The target was the phage XkdN-like protein from Eubacterium.

Target sequence: MGEMELFFKCNKENRENREMPVCSTLKDENGNVVMWQIRHITTEENEDIRQECMEEKGGKYRLNVNKYLSKITAMSVVYPNLYDADLQDSYGKKTPESLLKAIVDCPGEYDSLVSFVQDINGFTSLREDIEKAKK

Starting minibinder: GPSYRLSVVYSKSDGIDIEKEKEEIVGSLKKEEVLKAEVQEEDDNQIVILELRSLESVEPVIEREKKKAAEQILVQIDENGKKKFLKKIKRQ

All structures and effects described here were computed, and none was measured by experiment.

In the mutant with arginine in place of the binder's Lys88, predicted recognition of the target was far poorer than in the starting design, which remained the template. Lys88, on strand 5, had rested against target Tyr83, whereas the mutant could not be placed reliably. The broader guanidinium group may have fitted badly there.

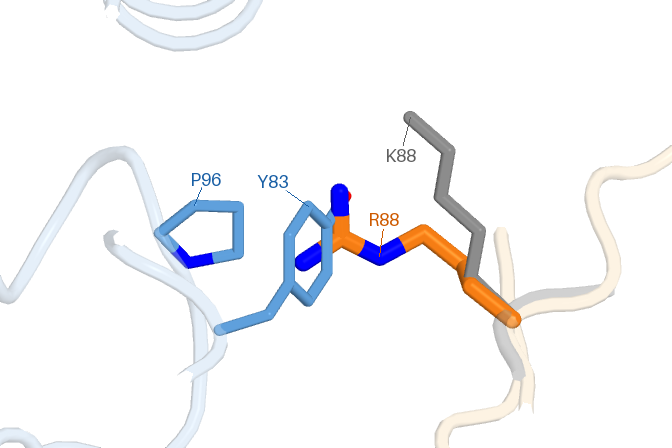
Arginine in place of Lys88, overlaid on the template's pose near target Tyr83 and Pro96, with the old side chain gray, the new one orange and target residues blue. The close-ups each come from a single predicted structure, whose polar contacts are dashed; a bond that most other predictions lack is treated as absent in the text.

Engineering lysine in place of Ala70 made the binder a far looser predicted partner. This strand 4 alanine had only grazed target Glu52, and with lysine no dependable binding mode emerged. A long cation may have lacked room or been repelled by nearby target lysines.

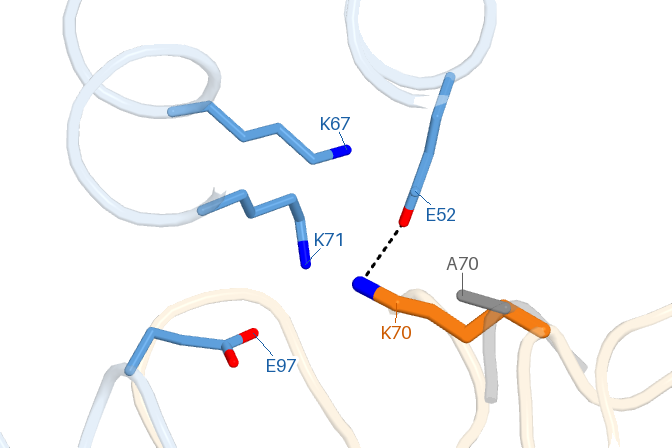
Lysine in place of Ala70, with target Glu52, Lys67, Lys71 and Glu97.

With aspartate in place of Glu71, the computed verdict for binding was essentially no change, and the template was kept. On strand 4, the glutamate had packed against and hydrogen-bonded to target Tyr83, near the like-charged target Glu97. Aspartate instead formed a salt bridge with target Lys71 while approaching target Glu52, so gains and losses plausibly cancelled.

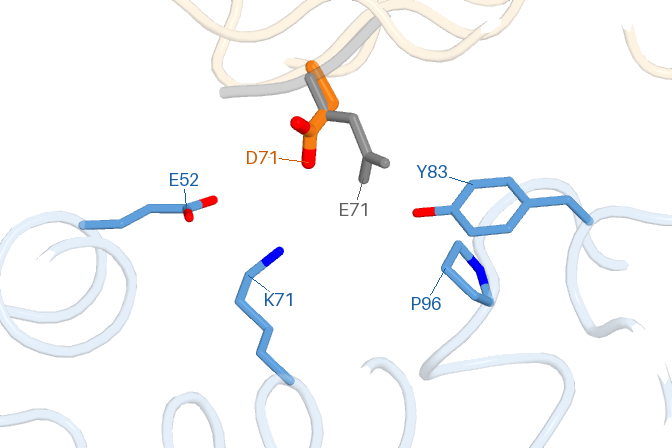
Aspartate in place of Glu71, with target Glu52, Lys71, Tyr83 and Pro96.

In the mutant with leucine in place of Ser7, modelled recognition was poorer than in the template. Leucine packed against target Lys94, which the strand 1 serine had merely brushed, but binder Glu71 lost its hydrogen bond to target Tyr83. The added bulk may have shifted the fit elsewhere.

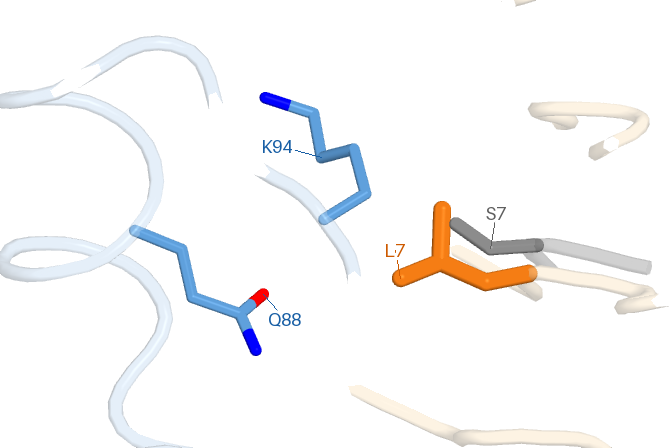
Leucine in place of Ser7, with target Gln88 and Lys94.

Asparagine in place of Asp43 left the binder about as tight a partner in the prediction, and was not carried forward. The loop aspartate's salt bridge with target Lys101 gave way to glancing contacts with that lysine and target Ser98. The bridge apparently contributed little, as is common when water competes for an ion pair.

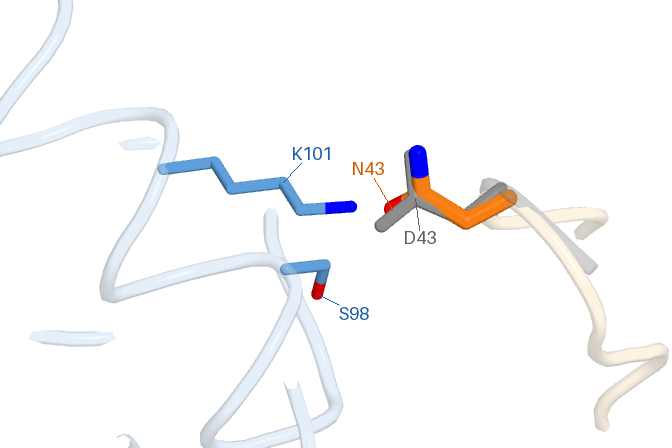
Asparagine in place of Asp43, with target Ser98 and Lys101.

When alanine was introduced in place of Ser11, predicted binding was impaired. The strand 1 serine had hydrogen-bonded to target Lys67, which alanine hardly reached. A methyl group offers nothing to a charged amine, so the lost polar partner was the likely cause.

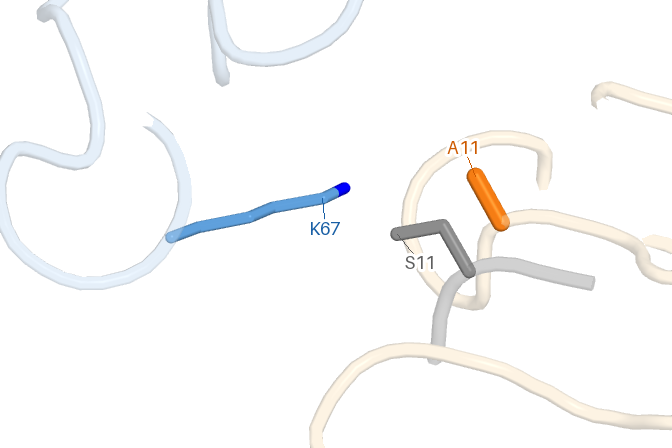
Alanine in place of Ser11, with target Lys67.

With serine in place of Val75, computed recognition fell far below the template's. The strand 4 valine had sat against target Ala85, and the mutant had no trustworthy placement. That methyl group probably needed a nonpolar neighbor, a role for which serine is too small and polar.

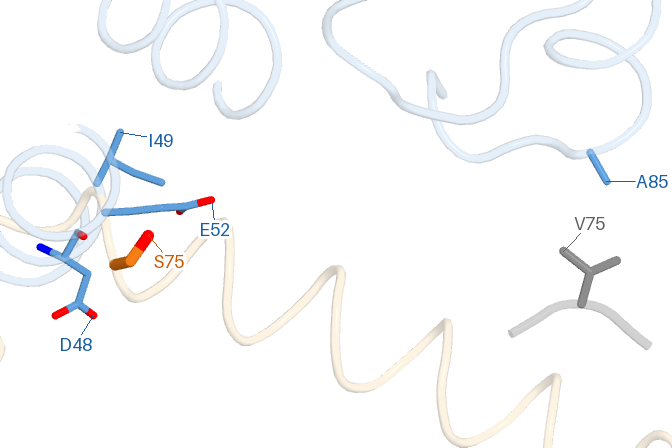
Serine in place of Val75, overlaid on the template's pose near target Asp48, Ile49, Glu52 and Ala85.

Given arginine in place of Lys83, the binder was expected to be a looser partner. This strand 5 position kept its salt bridges with target Asp86 and Asp89, but its packing moved from target Ala85 to Asp89. Charge alone seemed insufficient, with lysine's slimmer shape also mattering.

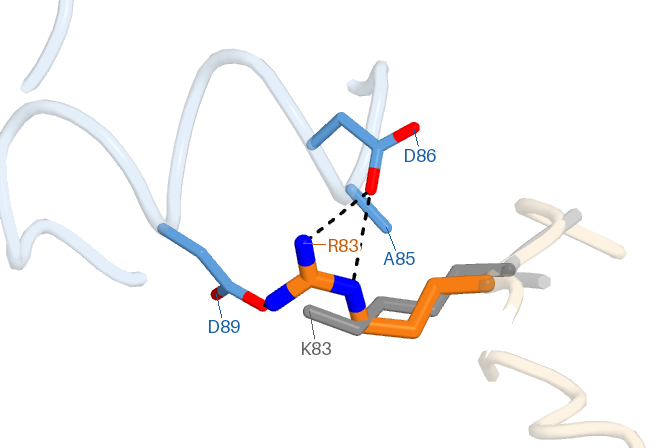
Arginine in place of Lys83, with target Ala85, Asp86 and Asp89.

For phenylalanine in place of Lys83, the computed verdict was severe impairment. No convincing complex was obtained, presumably because an uncharged ring could not replace the lysine's salt bridges with target Asp86 and Asp89.

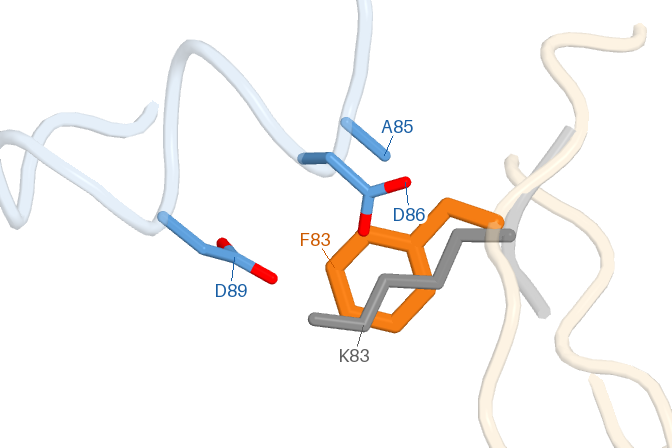
Phenylalanine in place of Lys83, overlaid on the template's pose near target Ala85, Asp86 and Asp89.

In the mutant with lysine in place of Asn45, predicted recognition was far poorer. The strand 3 asparagine had hydrogen-bonded to target Glu97. Lysine could in principle have paired with that acid, but lay against target Thr95 instead, suggesting that the short amide had the more suitable reach.

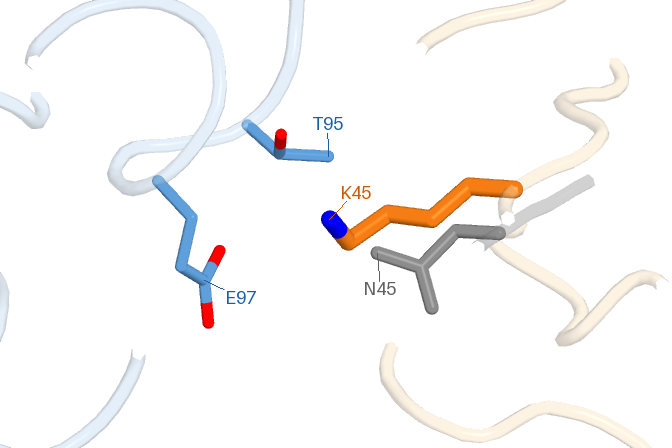
Lysine in place of Asn45, with target Thr95 and Glu97.

Methionine in place of Ile49 made a looser partner in the model. Both side chains packed from strand 3 against target Lys94, and in the mutant, binder Gln40 and Ile47 did so too. The contacts did not explain the decline, although methionine is more flexible and generally favors strands less than isoleucine does.

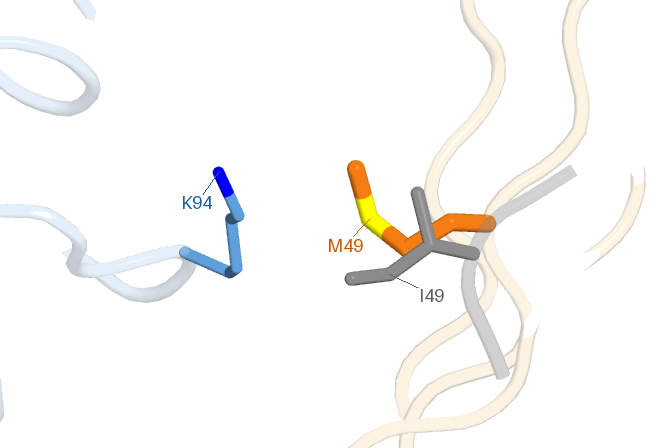
Methionine in place of Ile49, with target Lys94.

Introducing lysine in place of Glu71 impaired predicted binding. The new side chain formed a salt bridge with target Glu97 and leaned on target Thr95, but gave up target Tyr83 and came close to the target's own Lys71. Since aspartate had also left Tyr83 without penalty, repulsion between the lysines was the likelier cause.

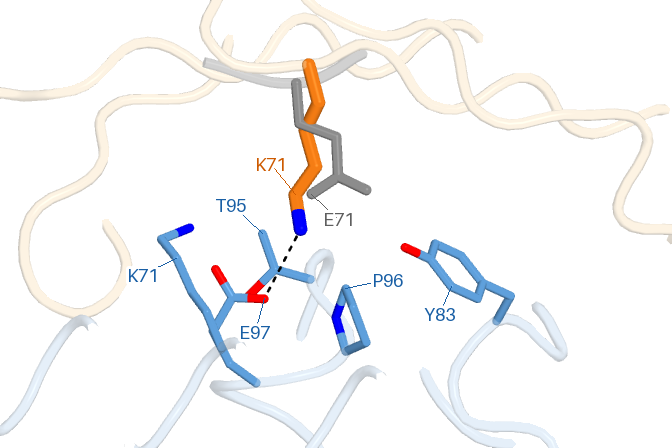
Lysine in place of Glu71, with target Lys71, Tyr83, Thr95, Pro96 and Glu97.

With tyrosine in place of Ile47, modelled recognition was far poorer than in the template. The strand 3 isoleucine had only skimmed target Lys94 and Thr95, yet the mutation left the whole binding arrangement uncertain. Light contact apparently did not mean there was room for an aromatic ring.

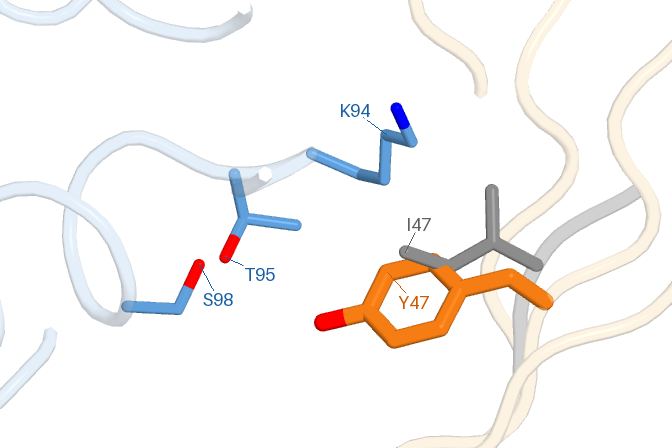
Tyrosine in place of Ile47, with target Lys94, Thr95 and Ser98.

Engineering leucine in place of Arg5 gave a much looser predicted partner. The strand 1 arginine had formed a salt bridge with target Asp89, and the mutant could not be positioned with any certainty. That bridge was probably worth more than any repulsion from nearby target Lys94.

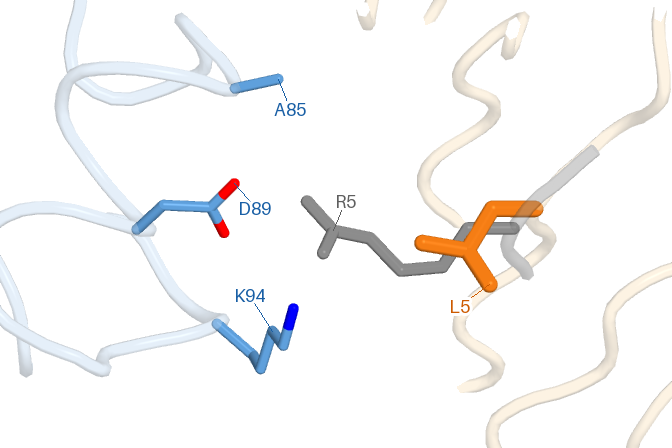
Leucine in place of Arg5, with target Ala85, Asp89 and Lys94.

For threonine in place of Val9, the modelled verdict was impairment. The strand 1 valine had packed against target Thr95, while threonine scarcely met it and binder Ile47 took up the contact. The two side chains are similar in shape, so exchanging a methyl for a hydroxyl was the likely cost.

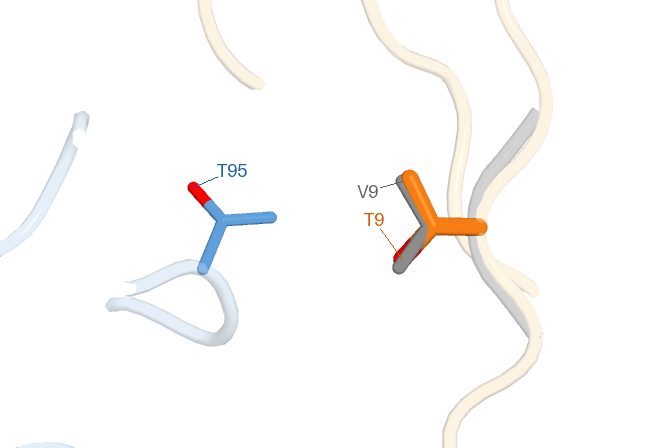
Threonine in place of Val9, with target Thr95.

In the mutant with aspartate in place of Ser11, predicted recognition was improved, and this design became the template. The hydrogen bond to target Lys67 was replaced by a salt bridge. Together with the alanine result, this suggested that the lysine preferred a carboxylate to a hydroxyl, and a hydroxyl to no polar partner.

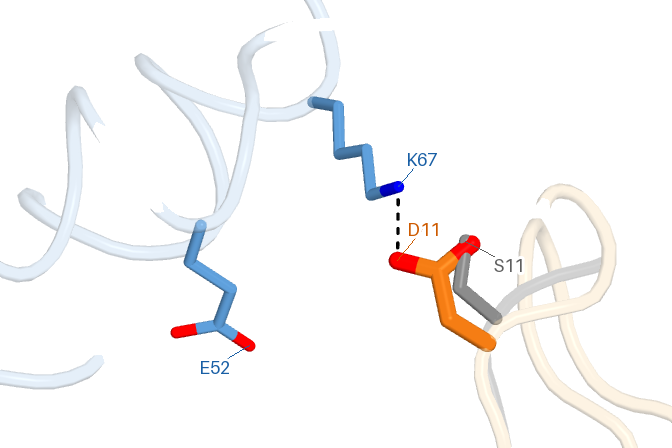
Aspartate in place of Ser11, with target Glu52 and Lys67.

Isoleucine in place of Arg5 turned the new template into a far looser computed partner. Isoleucine made no lasting contact with the target, so the bridge to target Asp89 vanished, and binder Lys83 also lost its bridge to target Asp86. As with leucine, a hydrocarbon seemed unable to hold this acidic patch.

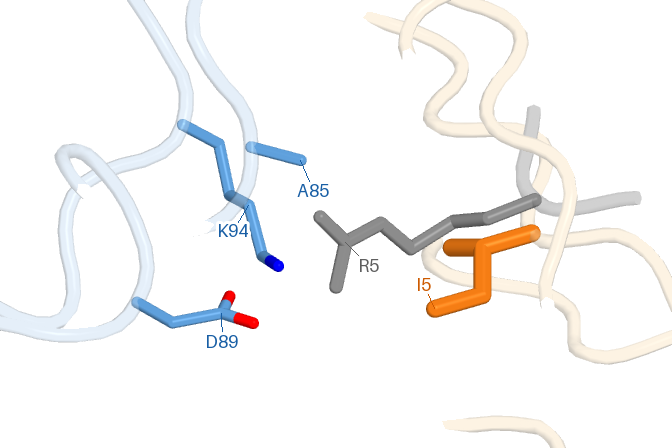
Isoleucine in place of Arg5, with target Ala85, Asp89 and Lys94.

When phenylalanine was introduced in place of Ile73, the predicted verdict was improvement, and the mutation joined Asp11 in the template. The strand 4 isoleucine had packed only against target Tyr83, whereas the ring also reached target Thr95 and Pro96. Binder Glu71 gained a salt bridge with target Lys71, though it also neared target Glu52. Meanwhile, binder Val9 and Asp44 lost their packing against target Thr95 and Lys67, respectively, and binder Asn45 lost its hydrogen bond to target Glu97. The ring's wider coverage, perhaps helped by the new bridge, appeared to outweigh those losses.

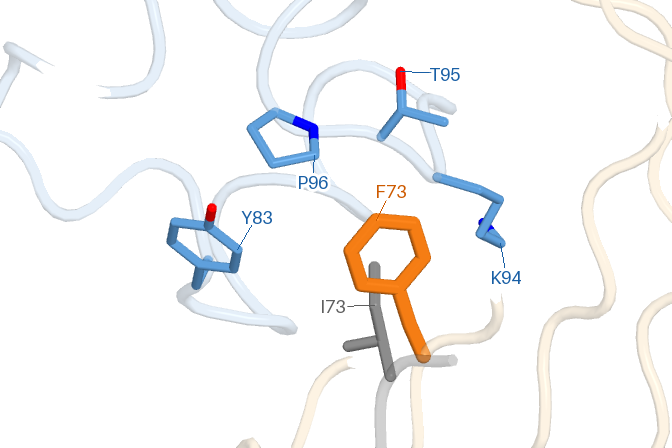
Phenylalanine in place of Ile73, with target Tyr83, Lys94, Thr95 and Pro96.

With lysine in place of Pro60, computed recognition was about equal to the template's, and the mutation was not kept. Neither residue engaged the target consistently from this position in helix 2, which probably explained the indifference.

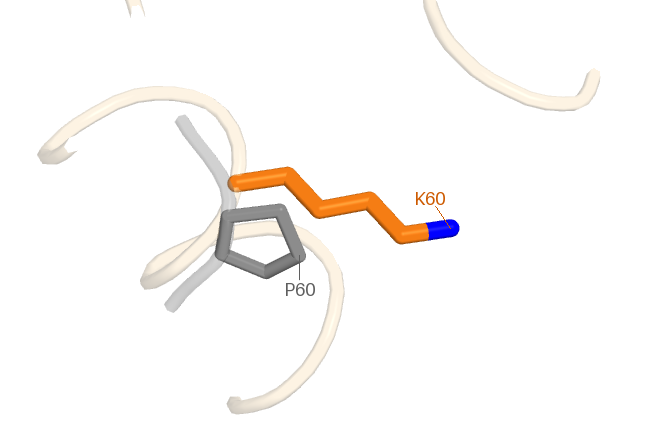
Lysine in place of Pro60, with no target residue near enough to be drawn.

The best design carried aspartate in place of Ser11 and phenylalanine in place of Ile73. It had a confidently modelled interface and was predicted to bind far better than the starting design.

Final sequence: GPSYRLSVVYDKSDGIDIEKEKEEIVGSLKKEEVLKAEVQEEDDNQIVILELRSLESVEPVIEREKKKAAEQFLVQIDENGKKKFLKKIKRQ

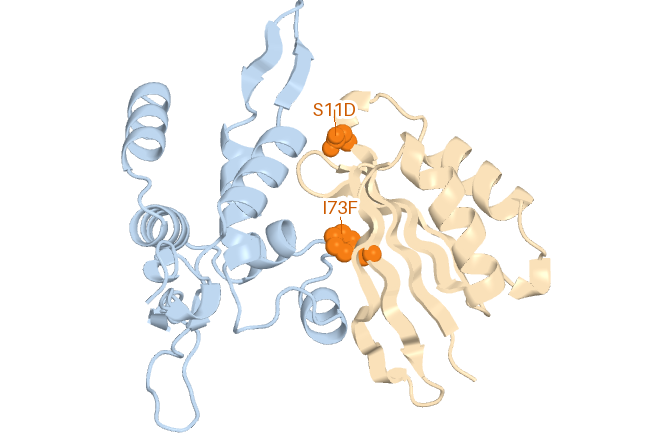
The whole final complex, with the target pale blue, the binder pale orange and the binder's Asp11 and Phe73 side chains as orange spheres.

Overall, the predictions favored nonpolar packing supported by well-placed charges. The packing came from an aromatic ring at binder position 73 against target Tyr83, Thr95 and Pro96, valine at 75 against target Ala85, and isoleucine at 49 against target Lys94. The preferred charges were an acid at 11 for target Lys67, and arginine at 5 and lysine at 83 for the target's acidic Asp86 and Asp89 patch. Other final contacts were never tested by mutation: binder Glu42 hydrogen-bonded to target Thr95, Ser98 and the Lys94 backbone, binder Gln40 to the target's Gly92 backbone, binder Phe85 lay against target Tyr83, and binder Lys90 paired with target Asp48.

In the backgrounds tried, the predictions disfavored extra bulk at binder positions 7 and 47, methionine at 49, hydroxyl groups at 9 and 75, and lysine at 45, 70 or 71. They also argued against nonpolar replacements at 5, 11 and 83, and even against the seemingly conservative exchange of lysine for arginine at 83 or 88.